Researcher: The target is a FecR N-terminal domain-containing protein from Burkholderiales genera incertae sedis: MSSDQDREDPAQELAMQAAWEWVMKAHEQPLGDVELDALNRWLDADPRHRTAHAQASRLWLLSGLVPPAHDDDGLPH

The starting nanobody, numbered sequentially along its chain, is: QLQLVESGGGLVQAGGSMRLSCAASRNITKFIMGWHRQAPGKQRELVAKIVFRLTIYADSVKGRFTISRDNTKNTVYLQMNSLKVEDTAVYYCAALDMDTAEKYWGQGTQVTVSS

This is the structural model for those sequences.
């Protein structure tokens, strides 16, 4: 069984674009009840939406991290 | 692959202004772009980052620094106003590929703020 079927480029790209809009919106200000409900409905609509949102959230975190400047930290802060 | 070239650093008096530029070798639409800095004896820290229209700043620079991008020039800027001696650092342009999670760094440009 190939995993290539899980890489539908157009649907994945649309999911990623929408995921970034959700991440940006939540970062600009806390989501209210209506917006949070809309996010949850969107996340539940398609497994690719949950995957994309998790990936965008992870990439956003990583973009603020740096390589260790010195020996003992091992991880970017 | 992405190459990043910083420019605009140098010596500036406290209270002055300076604009850093970061030219990317190709389209940066699918990258999270940012500026980091490392002062002597300190760990490198995030200064600002931008993805699409969202911008985020470190608390120490809010209101004084502005990150922006010019889509037609594949260039990201950092406008630095009201500079303080503690802003002295090597400033690095950074890019994170949204598709692959690969991170790219420029070589850095020295900013020195004299009192």
């Amino acid at each position: 069984m190939s995993s290539d079927q899980d890489r539908e480029d157009p649907a994945q790209e649309l999911a990623m674009q929408a995921a970034w809009e959700w991440v940006m919106k939540a970062h600009e200000q806390p989501l209210g009840d209506v917006e949070l409900d809309a996010l949850n409905r969107w996340l539940d609509a398609d497994p690719r939406h949950r995957t994309a949102h998790a990936q965008a959230s992870r990439l956003w975190l990583l973009s603020g991290l740096v390589p260790p400047a010195h020996d003992d930290d091992g991880l970017p802060h | 692959q992405l190459q990043l070239v910083e420019s605009g650093g140098g010596l500036v008096q406290a209270g002055g202004s300076m604009r850093l530029s970061c030219a990317a070798s190709r389209n940066i639409t699918k990258f999270i772009m940012g500026w980091h800095r490392q002062a002597p004896g300190k760990q490198r820290e995030l200064v600002a980052k931008i993805v699409f229209r969202l911008t985020i700043y470190a608390d120490s620079v809010k209101g004084r620094f502005t990150i922006s991008r010019d889509n037609t020039k594949n260039t990201v800027y950092l406008q630095m106003n009201s500079l303080k001696v503690e802003d002295t650092a090597v400033y690095y342009c950074a890019a994170l590929d949204m598709d692959t999670a690969e991170k790219y760094w420029g070589q850095g440009t020295q900013v020195t703020v004299s009192s």

Modeller: All structures here are predicted, and the binding outcomes are computed from them rather than measured.

Researcher: What does Phe52Pro/Leu96Phe do to the nanobody?

Modeller: Phe52 in CDR2 rests on target Trp20, and Leu96 in CDR3 sits against target Leu59, Leu62 and Ser63. Predicted affinity falls, and no reliable binding arrangement emerges. Proline may distort its loop, or phenylalanine may crowd the target helix.

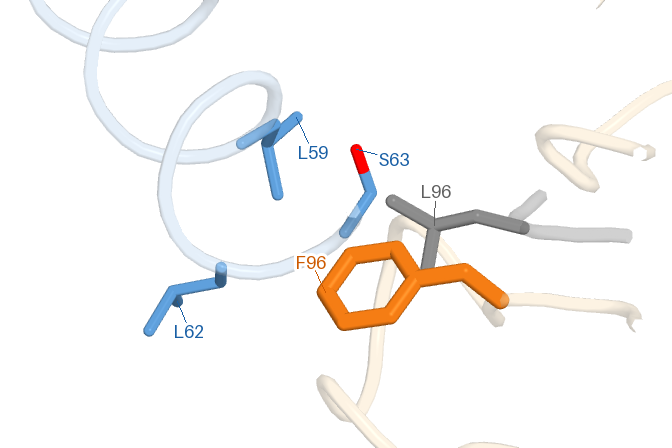
Leu96Phe beside target Leu59, Leu62 and Ser63, with the old side chain gray, the new one orange and target residues blue. Throughout, dashed lines are the polar contacts of just the one model drawn; the text goes by what most predictions agree on, which may be fewer bonds.

Researcher: And Leu96Tyr/Lys103Met?

Modeller: This changes the same leucine along with CDR3's Lys103, which hydrogen-bonds to the target backbone at Leu62, Ser63 and Leu65. The modelled interaction gets weaker, with the binder's placement uncertain. Rings may be too bulky at position 96, although losing lysine's hydrogen bonds could also explain it.

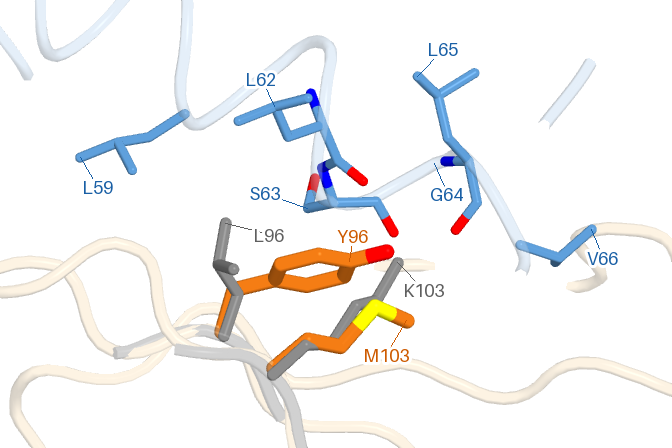
Leu96Tyr/Lys103Met laid onto the parent's pose, near target Leu59 and Leu62 through Val66.

Researcher: What about Lys30Tyr/Ile56Ala?

Modeller: Lys30 in CDR1 forms a salt bridge with target Glu13, while Ile56 in CDR2 touches target His27 and Trp60. Predicted affinity rises, and this variant becomes the parent sequence. Tyr30 hydrogen-bonds to target Glu13 and lies against it and Met16; Ala56 keeps only the Trp60 contact. Tyrosine may contribute by pairing a polar tip with a broad ring, but neither mutation is tested alone.

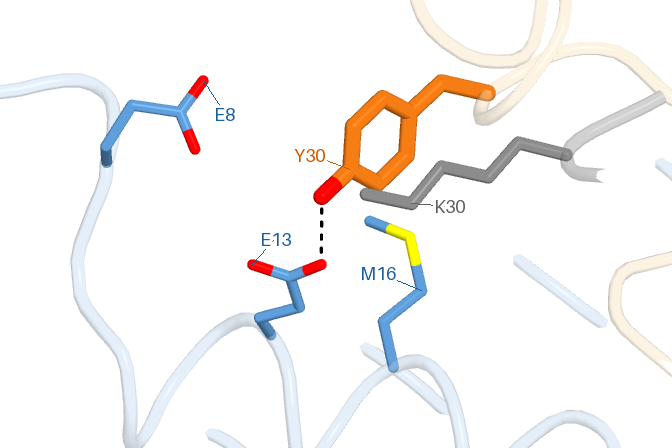
Lys30Tyr with target Glu8, Glu13 and Met16.

Researcher: How does Ile32Met/Asp99Ser fare?

Modeller: Ile32 in CDR1 nestles among target Trp20, Leu59 and Ser63, and Asp99 in CDR3 pairs with target Arg7. These mutations are expected to hurt. No dependable complex is predicted, perhaps because serine lacks the charge for a salt bridge, or flexible methionine fits less snugly than branched isoleucine.

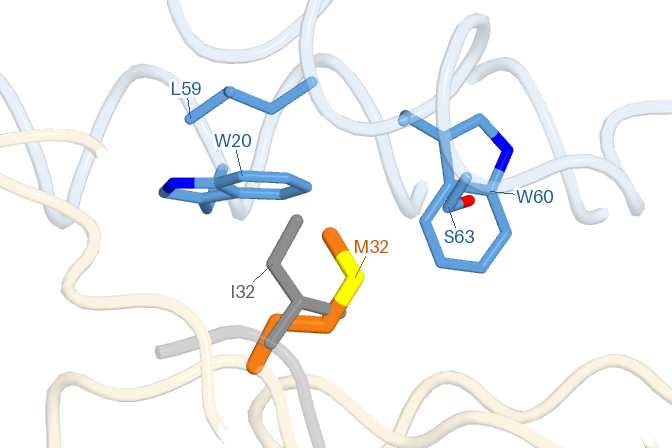
Ile32Met among target Trp20, Leu59, Trp60 and Ser63.

Researcher: What happens with Phe52Tyr/Ala56Tyr?

Modeller: Phe52 now contacts target Met16 and Trp20, and Ala56 meets target Trp60. Predicted affinity is essentially unchanged, so the parent sequence stays. Tyr52 touches target Gln17 and Trp20, while Tyr56 reaches target His27 and Trp60. Both sites seem to accept tyrosine, unless opposing effects cancel.

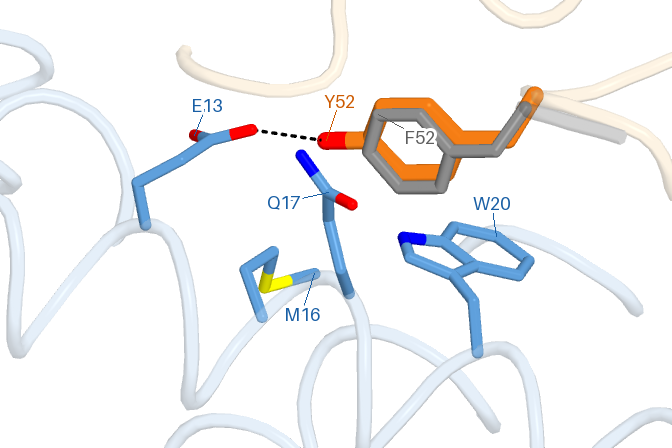
Phe52Tyr near target Glu13, Met16, Gln17 and Trp20.

Researcher: And Asp97Ser/Met98Leu, in CDR3?

Modeller: Asp97 only grazes target Leu59; Met98 leans on it and makes a backbone hydrogen bond to target Gln55. The modelled interaction gets stronger, and both mutations are carried forward. The binder shifts, with Leu98 spanning target Trp20 and Leu59 and Ile32 gaining target Trp60, though Tyr30 no longer rests on target Glu13. Leucine may fit this hydrophobic patch better, and removing aspartate's charge beside it may also matter.

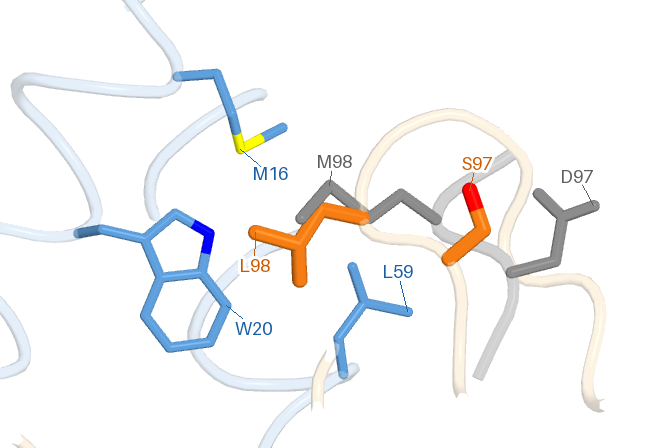
Asp97Ser/Met98Leu with target Met16, Trp20 and Leu59.

Researcher: What comes of Phe52Arg/Leu98Met?

Modeller: In the parent sequence, Phe52 covers target Trp20 and Met24, and Leu98 touches target Trp20 and Leu59. This variant is expected to be a weaker binder. Arg52 keeps Trp20 and gains a salt bridge to target Glu13, but the binder moves, Met98 loses target Trp20, and binder Arg53 parts from target Glu21 and Met24. The new charge pair apparently cannot offset those losses.

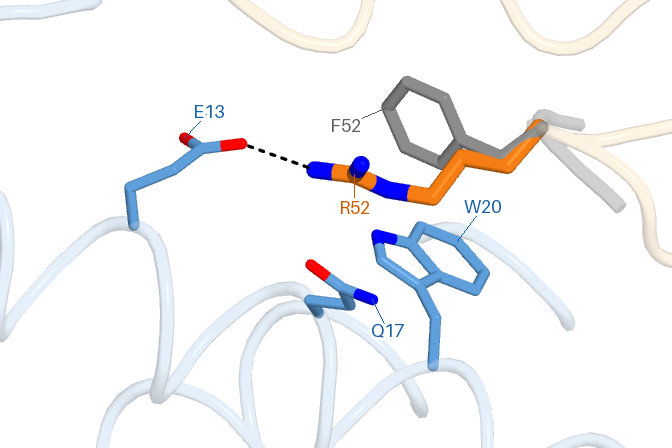
Phe52Arg near target Glu13, Gln17 and Trp20, with the parent laid onto the new pose.

Researcher: How about Ala56Gly/Leu98Met?

Modeller: Ala56 rests on target Trp60, and Leu98 bridges target Trp20 and Leu59. Predicted affinity falls. Gly56 scarcely reaches the tryptophan, whereas Met98 keeps leucine's partners and adds target Met16. The cost may lie in the missing methyl group or in greater flexibility at either position.

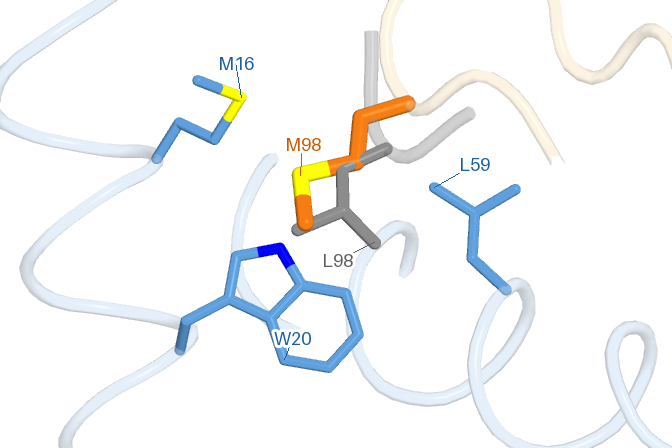
Leu98Met against target Met16, Trp20 and Leu59.

Researcher: What does Ile32Tyr/Arg53Gln do?

Modeller: Ile32 is surrounded by target Trp20, Leu59, Trp60 and Ser63. Arg53 in CDR2 forms salt bridges with target Glu21 and Glu28 and touches Met24. The modelled interaction gets much weaker, leaving no trustworthy placement. Tyrosine probably overfills the space, and neutral glutamine cannot preserve the salt bridges.

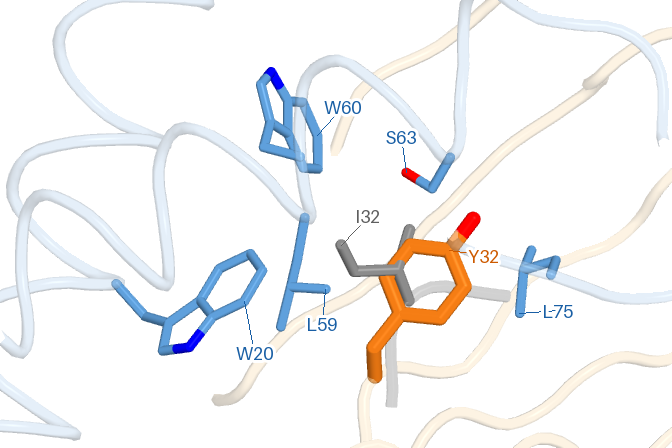
Ile32Tyr among target Trp20, Leu59, Trp60, Ser63 and Leu75.

Researcher: And Ile32Tyr/Thr55Val?

Modeller: Ile32 starts with those same neighbours, while Thr55 in CDR2 just brushes target Trp60. Predicted affinity falls sharply, and the complex is again uncertain. With Arg53 retained here, suspicion centres on the shared tyrosine, though neither variant isolates it.

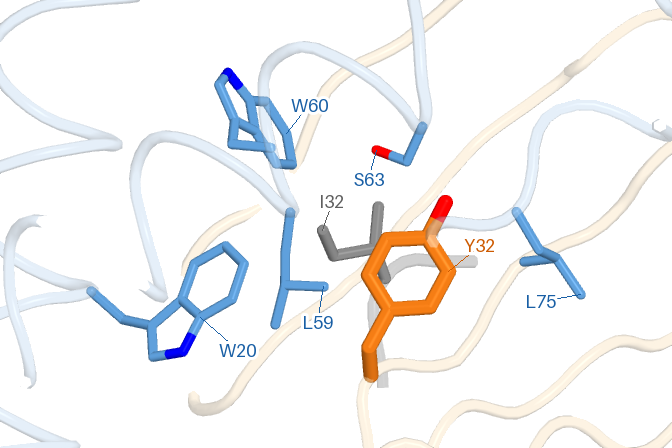
Ile32Tyr with target Trp20, Leu59, Trp60 and Ser63.

Researcher: What about Phe52Ile/Leu98Ile?

Modeller: Both parent residues touch target Trp20, with Phe52 also on target Met24 and Leu98 on target Leu59. The pair is expected to hurt considerably. Ile52 retains only Trp20; Ile98 loses it, keeping Leu59 and making a backbone hydrogen bond to target Gln55. Binder Arg53 also loses its salt bridge to target Glu28. Isoleucine branches close to the backbone, so shape probably matters here beyond hydrophobicity.

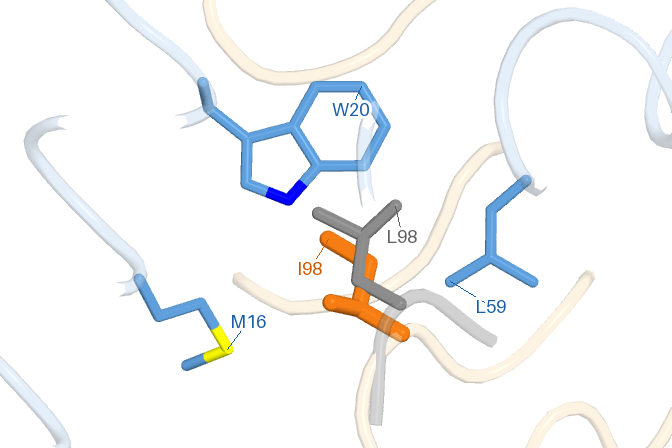
Leu98Ile beside target Met16, Trp20 and Leu59.

Researcher: How does Lys49Arg/Lys103Leu compare?

Modeller: Lys49 in CDR2 hydrogen-bonds to target Ser63 and the Trp60 backbone, lying against both residues and Gly64. Lys103 bonds to the target backbone at Ser63 and Leu65. This variant is expected to be a stronger binder and becomes the parent sequence. Arg49 preserves the hydrogen bonds of Lys49, while Leu103 makes no lasting contact. As the binder resettles, Leu54 in CDR2 gains target Trp20 and Glu21, and Phe52 trades target Met24 for Met16. The contacts do not clearly explain the gain.

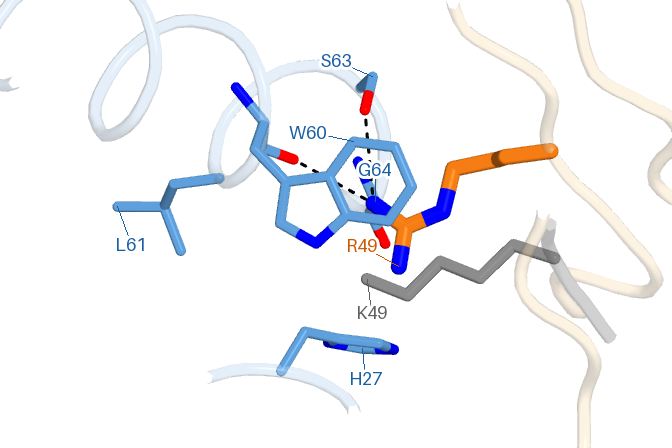
Lys49Arg with target His27, Trp60, Leu61, Ser63 and Gly64.

Researcher: What happens with Tyr30Asn/Asp99Tyr?

Modeller: Tyr30 now lies along target Arg7 and Met16, and Asp99 forms a salt bridge with that arginine. The modelled interaction gets far weaker. Neither replacement holds a steady contact, and Ile32 loses target Trp60. Letting go of the region around target Arg7 is a likely cause.

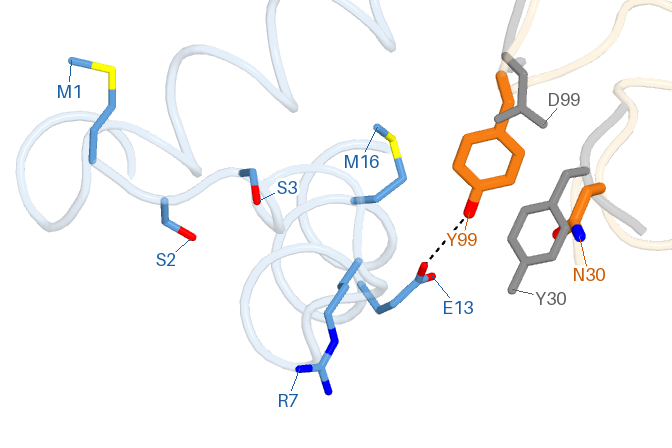
Tyr30Asn/Asp99Tyr near target Met1 through Ser3, Arg7, Glu13 and Met16.

Researcher: And Ser97Ala/Thr100Ala?

Modeller: These CDR3 residues only skim the target, Ser97 at its Leu59 and Thr100 at its Met1. Predicted affinity falls steeply. Ala97 still grazes Leu59 and Ala100 has no stable partner, but the unchanged Asp99 loses its salt bridge to target Arg7. One or both hydroxyl groups may hold the loop so that the aspartate can reach.

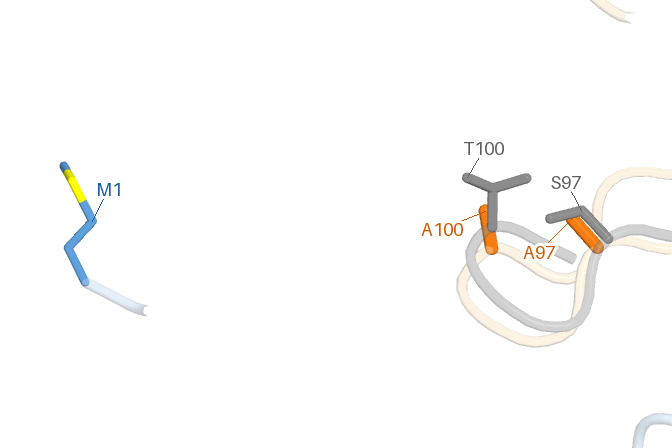
Ser97Ala/Thr100Ala with target Met1.

Researcher: What does Leu54Asn/Asp99Arg do?

Modeller: Leu54 sits on target Trp20, Glu21 and Met24, while Asp99 pairs with target Arg7. The result is expected to be a much weaker binder, with no reliable docking position. Arg99 would plausibly repel the target arginine, and polar asparagine may suit leucine's largely hydrophobic site poorly.

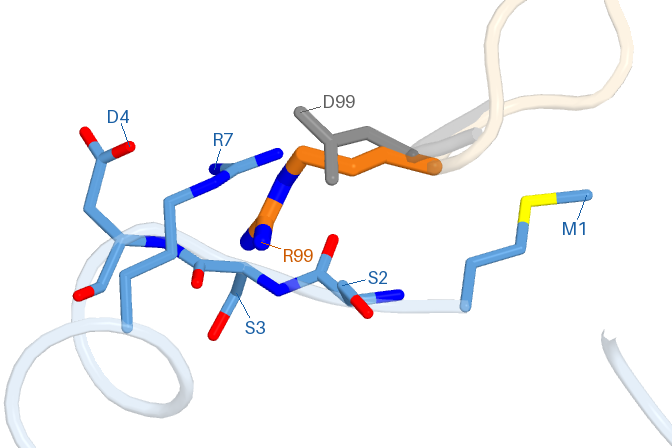
Asp99Arg laid onto the parent's pose, near target Met1 through Asp4 and Arg7.

Researcher: How about Asp99Tyr/Ala101Trp?

Modeller: Asp99 holds target Arg7, and nearby Ala101 lightly touches target Met1, Arg58, Leu59 and Leu62. These mutations are expected to hurt badly, and the binding geometry is unresolved. Tyrosine removes the negative charge, while tryptophan may be too large for alanine's space.

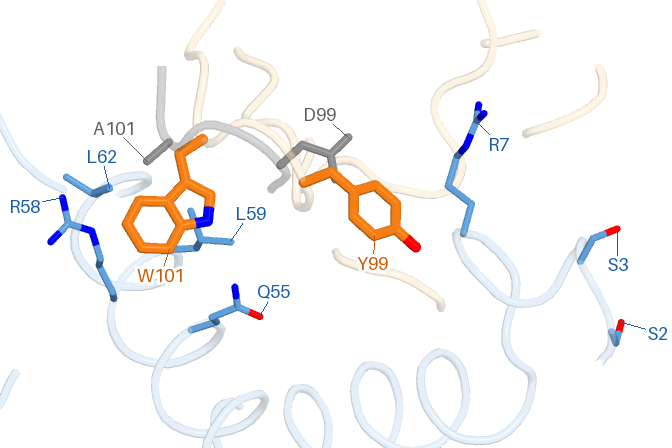
Asp99Tyr/Ala101Trp near target Arg7, Gln55, Arg58, Leu59 and Leu62.

Researcher: Which design comes out best overall?

Modeller: It carries Lys30Tyr/Lys49Arg/Ile56Ala/Asp97Ser/Met98Leu/Lys103Leu, has a confidently predicted interface, and is expected to be a far stronger binder than the starting nanobody. Its sequence is: QLQLVESGGGLVQAGGSMRLSCAASRNITYFIMGWHRQAPGKQRELVARIVFRLTAYADSVKGRFTISRDNTKNTVYLQMNSLKVEDTAVYYCAALSLDTAELYWGQGTQVTVSS

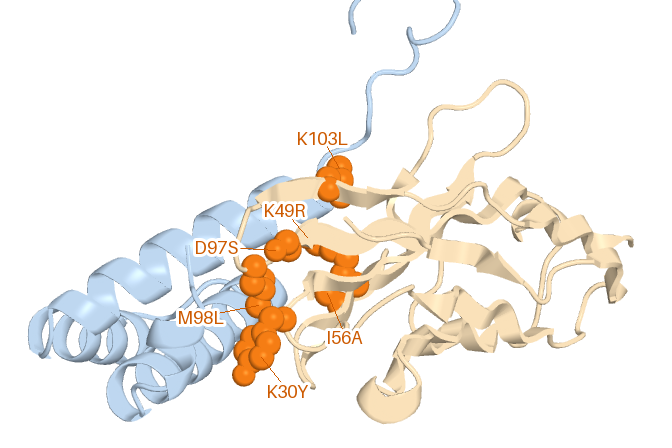
The final complex, with the target pale blue, the binder pale orange and side chains that differ from the start as orange spheres.

Researcher: What does this target want from a binder?

Modeller: The predictions favor well-fitted hydrophobic side chains over target Trp20, Met24, Leu59, Trp60 and Leu62. The binder supplies Ile32, Val51, an aromatic ring at 52, and leucines at 54, 96 and 98, with alanine sufficient at 56.

Around that core, they favor Tyr30 against target Arg7 and Met16, Arg49 donating hydrogen bonds to target Ser63 and the Trp60 backbone, and framework Trp105 on target Pro67. They also favor a negative Asp99 facing target Arg7, possibly supported by binder Ser97 and Thr100.

Because the mutations come in pairs, individual preferences remain inferences. With that caution, the predictions favor avoiding aromatic bulk at binder positions 32, 96 and 101, methionine at 32 or 98, isoleucine at 52 or 98, proline or arginine at 52, glycine at 56, and anything that breaks the salt bridge to target Arg7.